Designing a minibinder against a DUF3168 domain-containing protein

The target is a DUF3168 domain-containing protein from Bacillota.

Target sequence: MLIDDIATYLAAGGLGAVGVDILKGRMPDQPDNMLVLYPTGGYPPDPVLPDVHLTVQVRVRDKSYSQAHLRIWQAFNLLDRPGNRLVVVDGRKMVVQALQPPFFLEQDGNGRFSFVFNISARTRRD

Starting binder sequence: MIFYVDEDKDILNAFDFDPKKLKKLVPGKKITLMNDGEVIGTYIVKKRKPSNNSPLGEPEWVIFAEKL

Here is the predicted structure of the unmutated complex.
Amino acid sequence: MLIDDIATYLAAGGLGAVGVDILKGRMPDQPDNMLVLYPTGGYPPDPVLPDVHLTVQVRVRDKSYSQAHLRIWQAFNLLDRPGNRLVVVDGRKMVVQALQPPFFLEQDGNGRFSFVFNISARTRRD
Amino acid sequence: MIFYVDEDKDILNAFDFDPKKLKKLVPGKKITLMNDGEVIGTYIVKKRKPSNNSPLGEPEWVIFAEKL
């Protein structure tokens, strides 16, 4: 799945550990500090380039505003690579780009800060 | 964005749209494709087509290339 490969890629980039503080599809109450990937839909198939074209929200939560800000920008820089949009994980290729720069989402009821941005990810439809 | 695909429509690479670069990507052009400093291969452009699947509304083109 594309979201699994995105998580693996971010972990390889030093942003955490998959299943520990890089999670998919939910943001549990613990740990306080984490990165979560949410599938948010996608785009219609392209008749010229028949791909699977998904959108994913990248969300970082941290007890420290500055650490949340740092970590979301680190994720952004890994996923929005001007001049080279190809990401390869275990031989699987995808094309990734950010849809906007990171922005502040909220401070929750436990005083934790969240930042987000969205990406598009494309791969060949098999 | 400019996408490069092979004969089987597998994605070879993708780069930001550049009209000067697109102008040079004509049928018969030989190109060397690289990813993170590694050579993927040498290809010849066979055809090119515009695409309308751009999420940001920028021009998008698909370059169909054959491996040499």

All structures and effects described here are predictions from a structural model, plausible but untested by experiment.

1. What does D10Y do? D10, in a binder loop, lies against the target's R124 and forms a salt bridge with it. The mutation is predicted to impair binding severely, and the model finds no reliable placement for the variant. Tyrosine is bulky and uncharged, so lost charge pairing or crowding could be responsible. The starting sequence remains the working design.

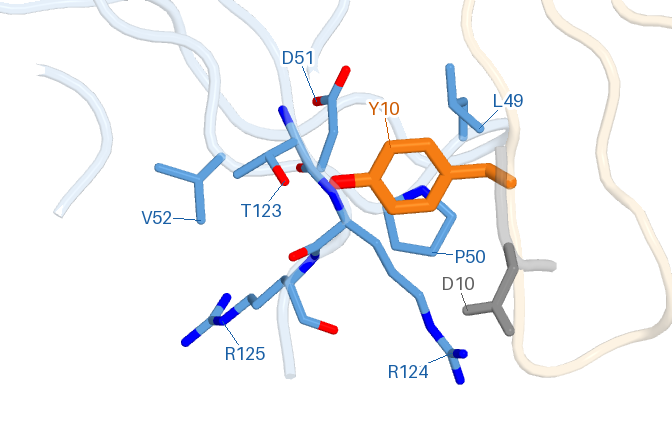
D10Y overlaid on the earlier design's pose near target P50 and R124, with the old side chain gray, the new one orange and target residues blue. Dashes in these pictures mark polar contacts in a single prediction; the text goes by what most predictions agree on, which may be fewer bonds.

2. How do F15L and N35Q fare together? On the binder's second strand, F15 rests against target G83 and N84; on its third, N35 hydrogen-bonds to target N84 and touches L86. The pair is predicted to be neutral and is not kept. L15 retains the N84 contact, while Q35 preserves both of asparagine's contacts and also reaches the L86 backbone. An aromatic ring at 15 seems unnecessary.

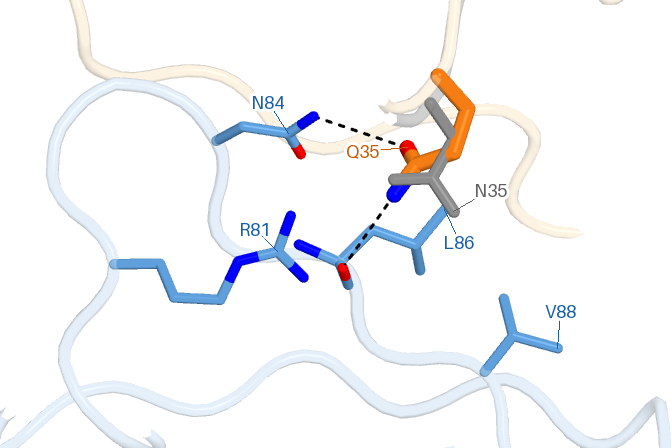
N35Q beside target N84 and L86.

3. What follows from K49V? K49, on the binder's fourth strand, leans on target V48. The mutation is predicted to be tolerated, without gain, so lysine stays. Valine meets V48 too, suggesting that this contact uses lysine's hydrocarbon portion and has little need of its charge.

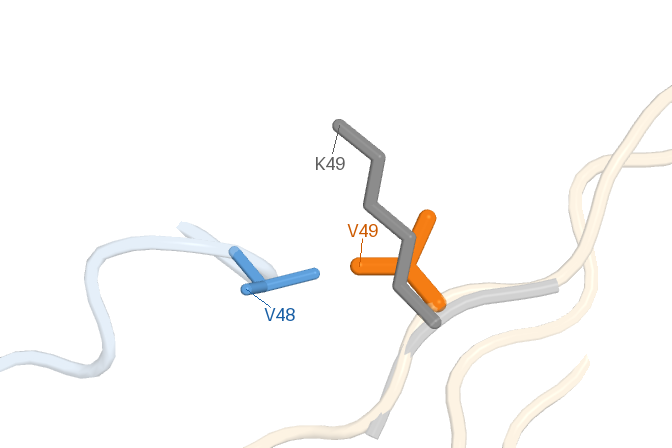
K49V beside target V48.

4. What happens with D16E and E58H? Both are in binder loops: D16 forms a salt bridge with target R85 and a hydrogen bond to the G83 backbone, while E58 only grazes target Q97. The variant comes out behind in the prediction and is dropped. E16 keeps the salt bridge but loses the hydrogen bond, and H58 has no lasting contact. The longer acid may fit less well, though either mutation could be responsible.

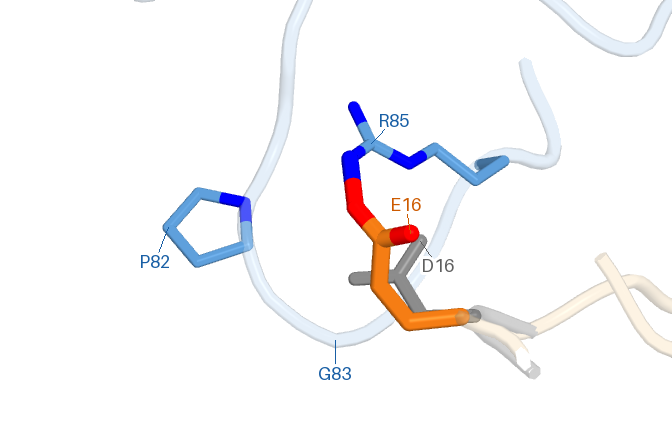
D16E near target G83 and R85.

5. How does the binder respond to F3D with N35W? F3, on its first strand, nestles against target L49, V95 and R122, and N35 contacts target N84 and L86. The combination is predicted to be highly damaging, leaves the binding arrangement uncertain and is discarded. Aspartate would put a charge on a largely hydrophobic patch, and tryptophan might crowd its site; their effects cannot be separated.

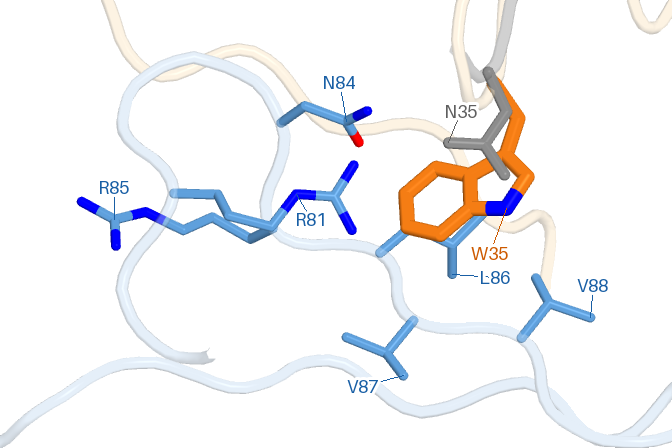
N35W overlaid on the earlier design's pose near target N84, L86 and V88.

6. What about K49T? The binder's K49 again starts in contact with target V48. Predicted binding is essentially unchanged, and the mutation is not adopted. Threonine hardly reaches V48, while binder V62 picks up target L49. As with valine, the result suggests that position 49 contributes little.

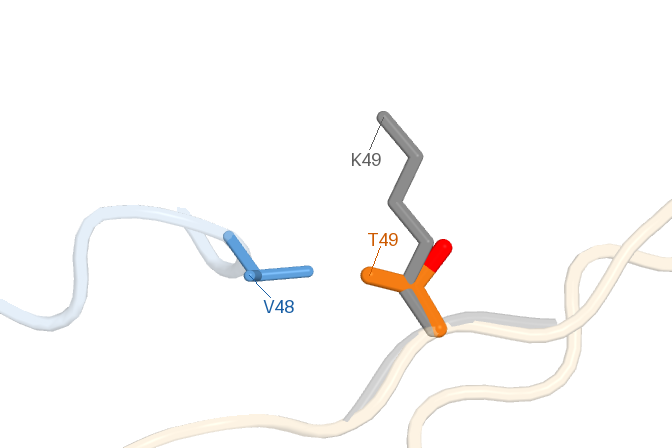
K49T near target V48.

7. What is the effect of D36T and N52D? In the binder's loops, D36 forms a salt bridge with target R81, and N52 brushes target P47. The variant comes out level in the prediction and is set aside. T36 only skims R81 and N84, D52 makes no consistent contact, and binder N35 loses its hydrogen bond to target N84. The R81 salt bridge therefore looks dispensable.

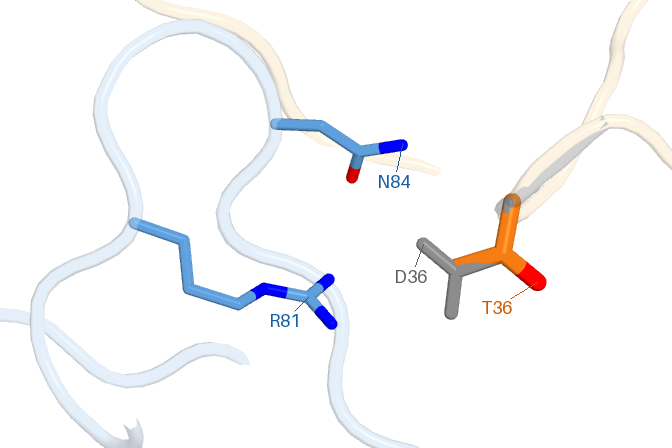
D36T near target R81 and N84.

8. Where do M1Q and P55S lead? The binder's first residue, M1, lies across target R85, V95 and Q97, and its loop residue P55 sits against target Y43, H53 and L99. The pair is predicted to be deleterious, with no dependable docking arrangement, and is rejected. Both mutations replace nonpolar side chains with polar ones, and serine may also loosen the loop. Either could explain the decline.

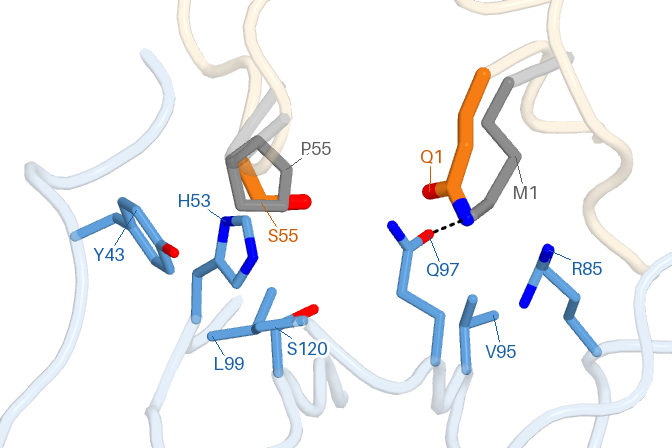
P55S and M1Q with target Y43, H53, R85, V95, Q97 and L99.

9. How does F15M compare? The binder's F15 covers target G83 and N84. The mutation is predicted to be neutral, so the working design stands. Methionine touches N84 alone, as leucine did, and binder M1 loses contact with target Q97. This site apparently accepts several nonpolar shapes.

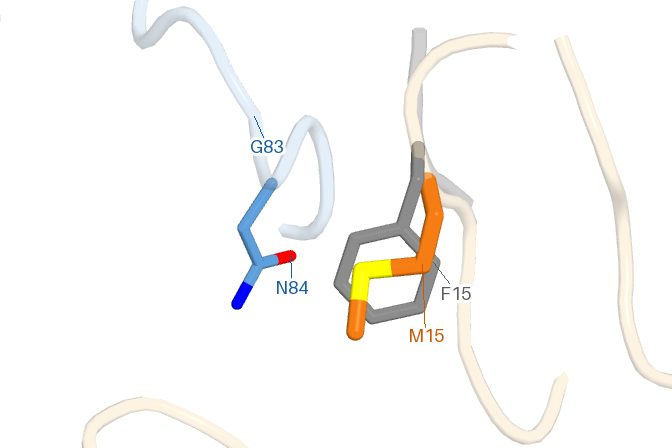
F15M near target G83 and N84.

10. What do D8E and D36S change? Binder loop residue D8 hydrogen-bonds through its backbone to target R124, and D36 pairs with target R81. The variant is predicted to bind about as well and is not retained. E8 keeps the bond, which needs no particular side chain, while S36 has no stable contact. Binder D16 gains a backbone hydrogen bond with target G83, and M1 loses target Q97. Again, the charge at 36 seems optional.

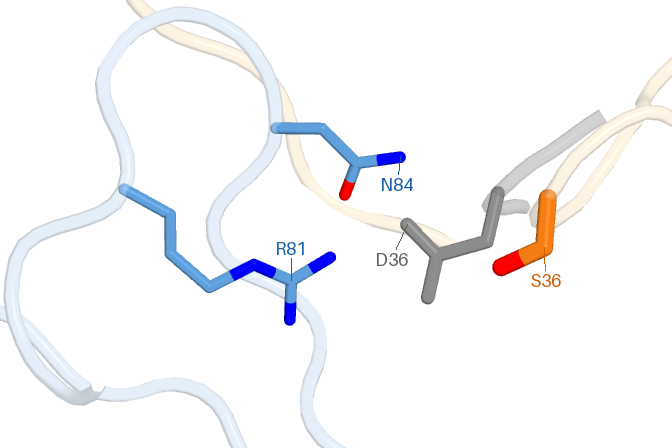
D36S near target R81 and N84.

11. What comes of M1S with P55V? Binder M1 contacts target R85, V95 and Q97, while P55 contacts target Y43, H53 and L99. These mutations are predicted to impair binding, yield no trustworthy placement and are dropped. Serine lacks methionine's reach, and valine, though nonpolar, lacks proline's backbone constraint. Because the same two positions change together again, their individual importance remains unresolved.

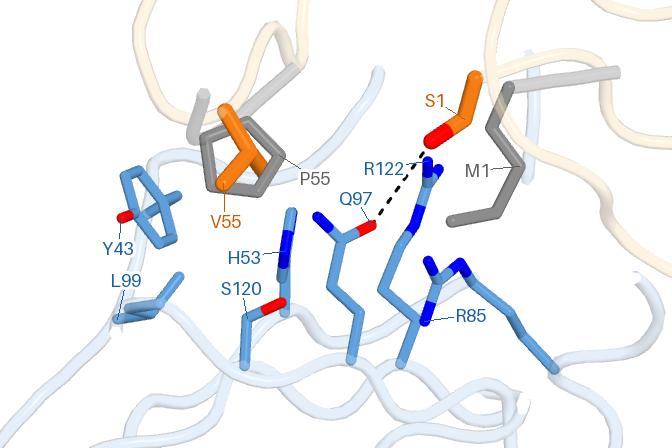
P55V and M1S with target Y43, H53, R85, Q97 and L99.

12. Does L56I make a difference? L56, in a binder loop, rests on target L99. The prediction shows no real change, and leucine stays. Isoleucine merely brushes target Q97, A98 and L99, so close packing here is probably a minor contribution.

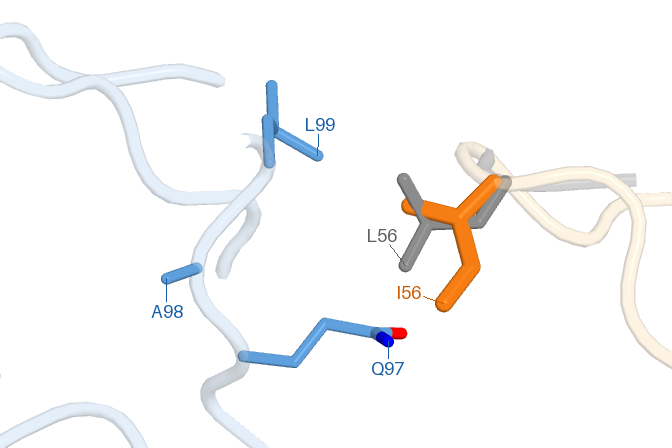
L56I near target Q97, A98 and L99.

13. What does N35H do? The binder's N35 hydrogen-bonds to target N84 and lies against L86. The mutation is predicted to improve binding, and this variant becomes the working design. Histidine preserves both contacts, and new hydrogen bonds appear nearby: binder N13 and the A14 backbone reach target N84, and binder D16 pairs backbone to backbone with target G83. A compact polar ring may seat this target loop better than either asparagine or glutamine.

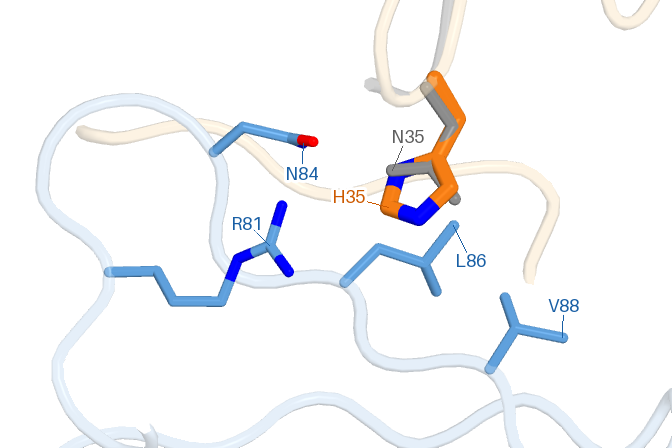
N35H beside target N84 and L86.

14. How do F15T and S51K fare? In the working design, F15 touches target N84, and loop residue S51 hydrogen-bonds to target D46. The pair is predicted to be advantageous and is carried forward. T15 only grazes target G83, whereas K51 lies along target D46 and L49 and forms a salt bridge with target D51, despite the nearby positive R122. Binder H35 gains a hydrogen bond to the target's L86 backbone, and V5 meets target L49, though a few other contacts lapse. The new charge pairing is a plausible benefit, but neither mutation is isolated.

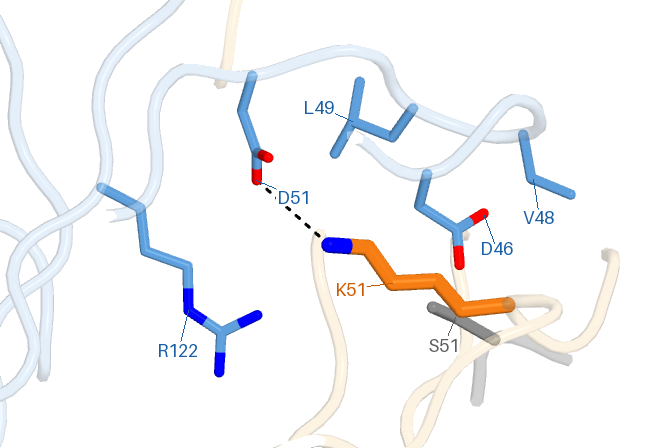
S51K among target D46, L49, D51 and R122.

15. What happens when T15F and H35N restore two starting residues? Binder T15 skims target G83, while H35 touches target L86 and hydrogen-bonds to its backbone. The variant comes out far behind in the prediction, so T15 and H35 stay. F15 regains G83 and N84, but N35 bonds to N84 and leaves L86. Binder K51 even adds a salt bridge with target D46, without rescuing the result. This fits the earlier benefit of histidine, although phenylalanine may share the blame.

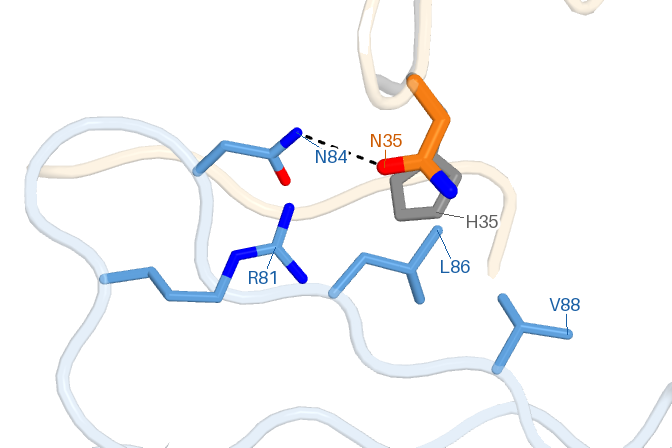
H35N near target N84 and L86.

16. What do D16Q and K51R bring? Binder D16 bonds to the target's G83 backbone and pairs with R85; binder K51 touches target D46 and L49 and pairs with D51. The combination is predicted to be beneficial and becomes the working design. Q16 gives up aspartate's contacts to rest on target P82, with a hydrogen bond between their backbones. R51, still near target R122, forms salt bridges with both D46 and D51. Arginine's broad charged group plausibly suits the two acids, but the gain belongs to the pair of mutations.

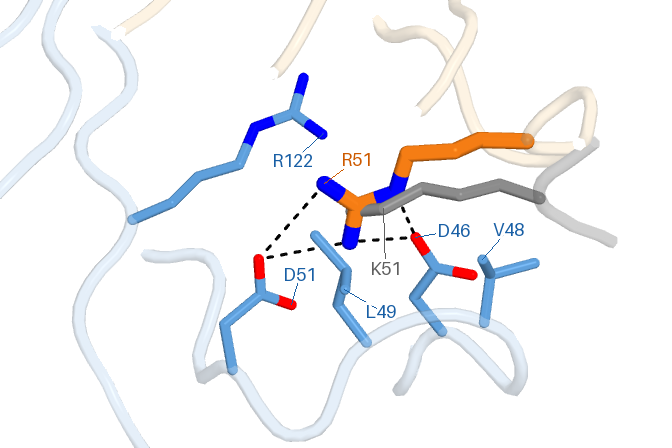
K51R among target D46, L49, D51 and R122.

17. How does L12K with P55E perform? L12, on the binder's second strand, scarcely contacts target L86, while P55 sits against target Y43, H53 and L99. The variant is predicted to be strongly deleterious, cannot be placed with confidence and is rejected. Glutamate would bring charge to an aromatic and nonpolar patch, while lysine might disturb the binder's own packing. Every variant replacing P55 has fallen behind, though always with a second mutation.

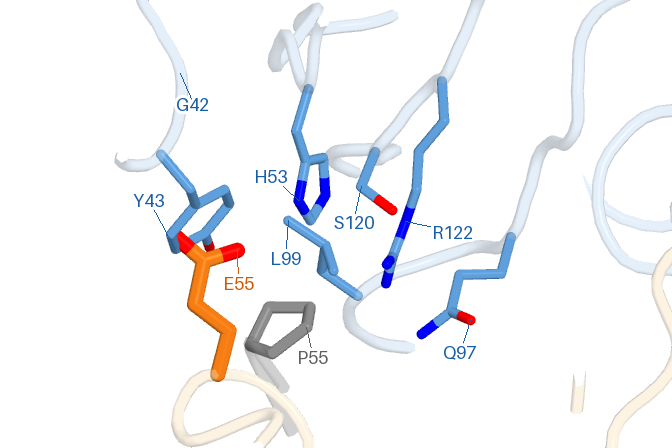
P55E overlaid on the earlier design's pose near target Y43, H53 and L99.

18. What results from A14S and K49R? Binder A14 touches target V95 and pairs backbone to backbone with R85, while binder K49 leans on target V48. The pair is predicted to impair binding and is not kept. S14 retains alanine's contacts, and R49 hardly reaches V48. Since threonine also loosened that contact without penalty, a hydroxyl beside the nonpolar V95 is one suspect, but the contacts alone do not explain the decline.

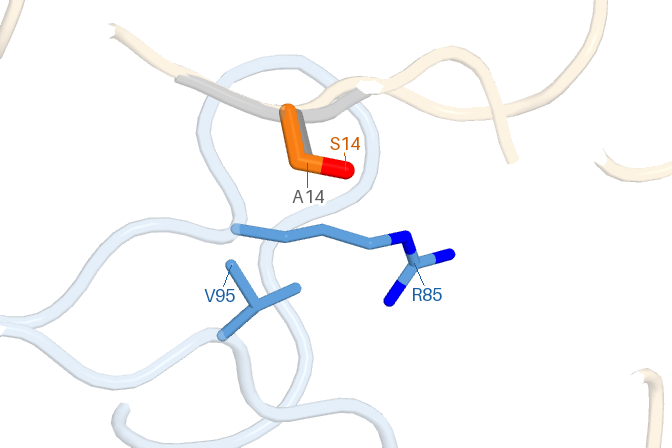
A14S beside target R85 and V95.

The best design overall is variant 16, carrying F15T, D16Q, N35H and S51R. It comes out far ahead of the start in the prediction, with a confidently modelled interface.

Final binder sequence: MIFYVDEDKDILNATQFDPKKLKKLVPGKKITLMHDGEVIGTYIVKKRKPRNNSPLGEPEWVIFAEKL

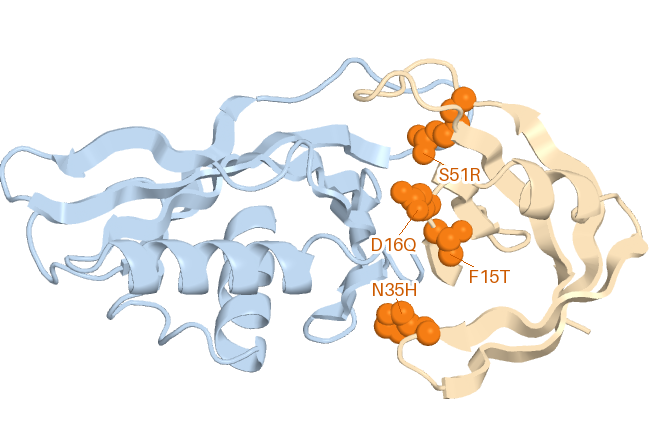
The final complex, with the target pale blue, the binder pale orange and side chains that differ from the start as orange spheres.

For this target, the predictions favor an acid at binder position 10 facing target R124, and histidine at 35 against target L86; both are supported by single mutations. They also favor a long positive side chain at 51 near target D46 and D51, with arginine reaching both, though this evidence comes from paired changes, as does that for T15 and Q16.

The modelled interface further rests on nonpolar binder residues: M1, F3, I11 and A14 around target V95, and P55 against target Y43, H53 and L99. Backbone hydrogen bonds from binder I11, A14 and Q16 reach target K93, R85 and P82, respectively. Binder positions 8, 15, 36, 49, 52 and 56 accept at least some substitutions.

The predictions argue against tyrosine at 10 and, less decisively, against polar or charged replacements at 1, 3, 12 and 14, tryptophan at 35, or losing proline at 55. Salt bridges deserve individual judgment: the one to target R124 appears important, whereas the one to R81 can go at little predicted cost, and the best design does without the one to R85.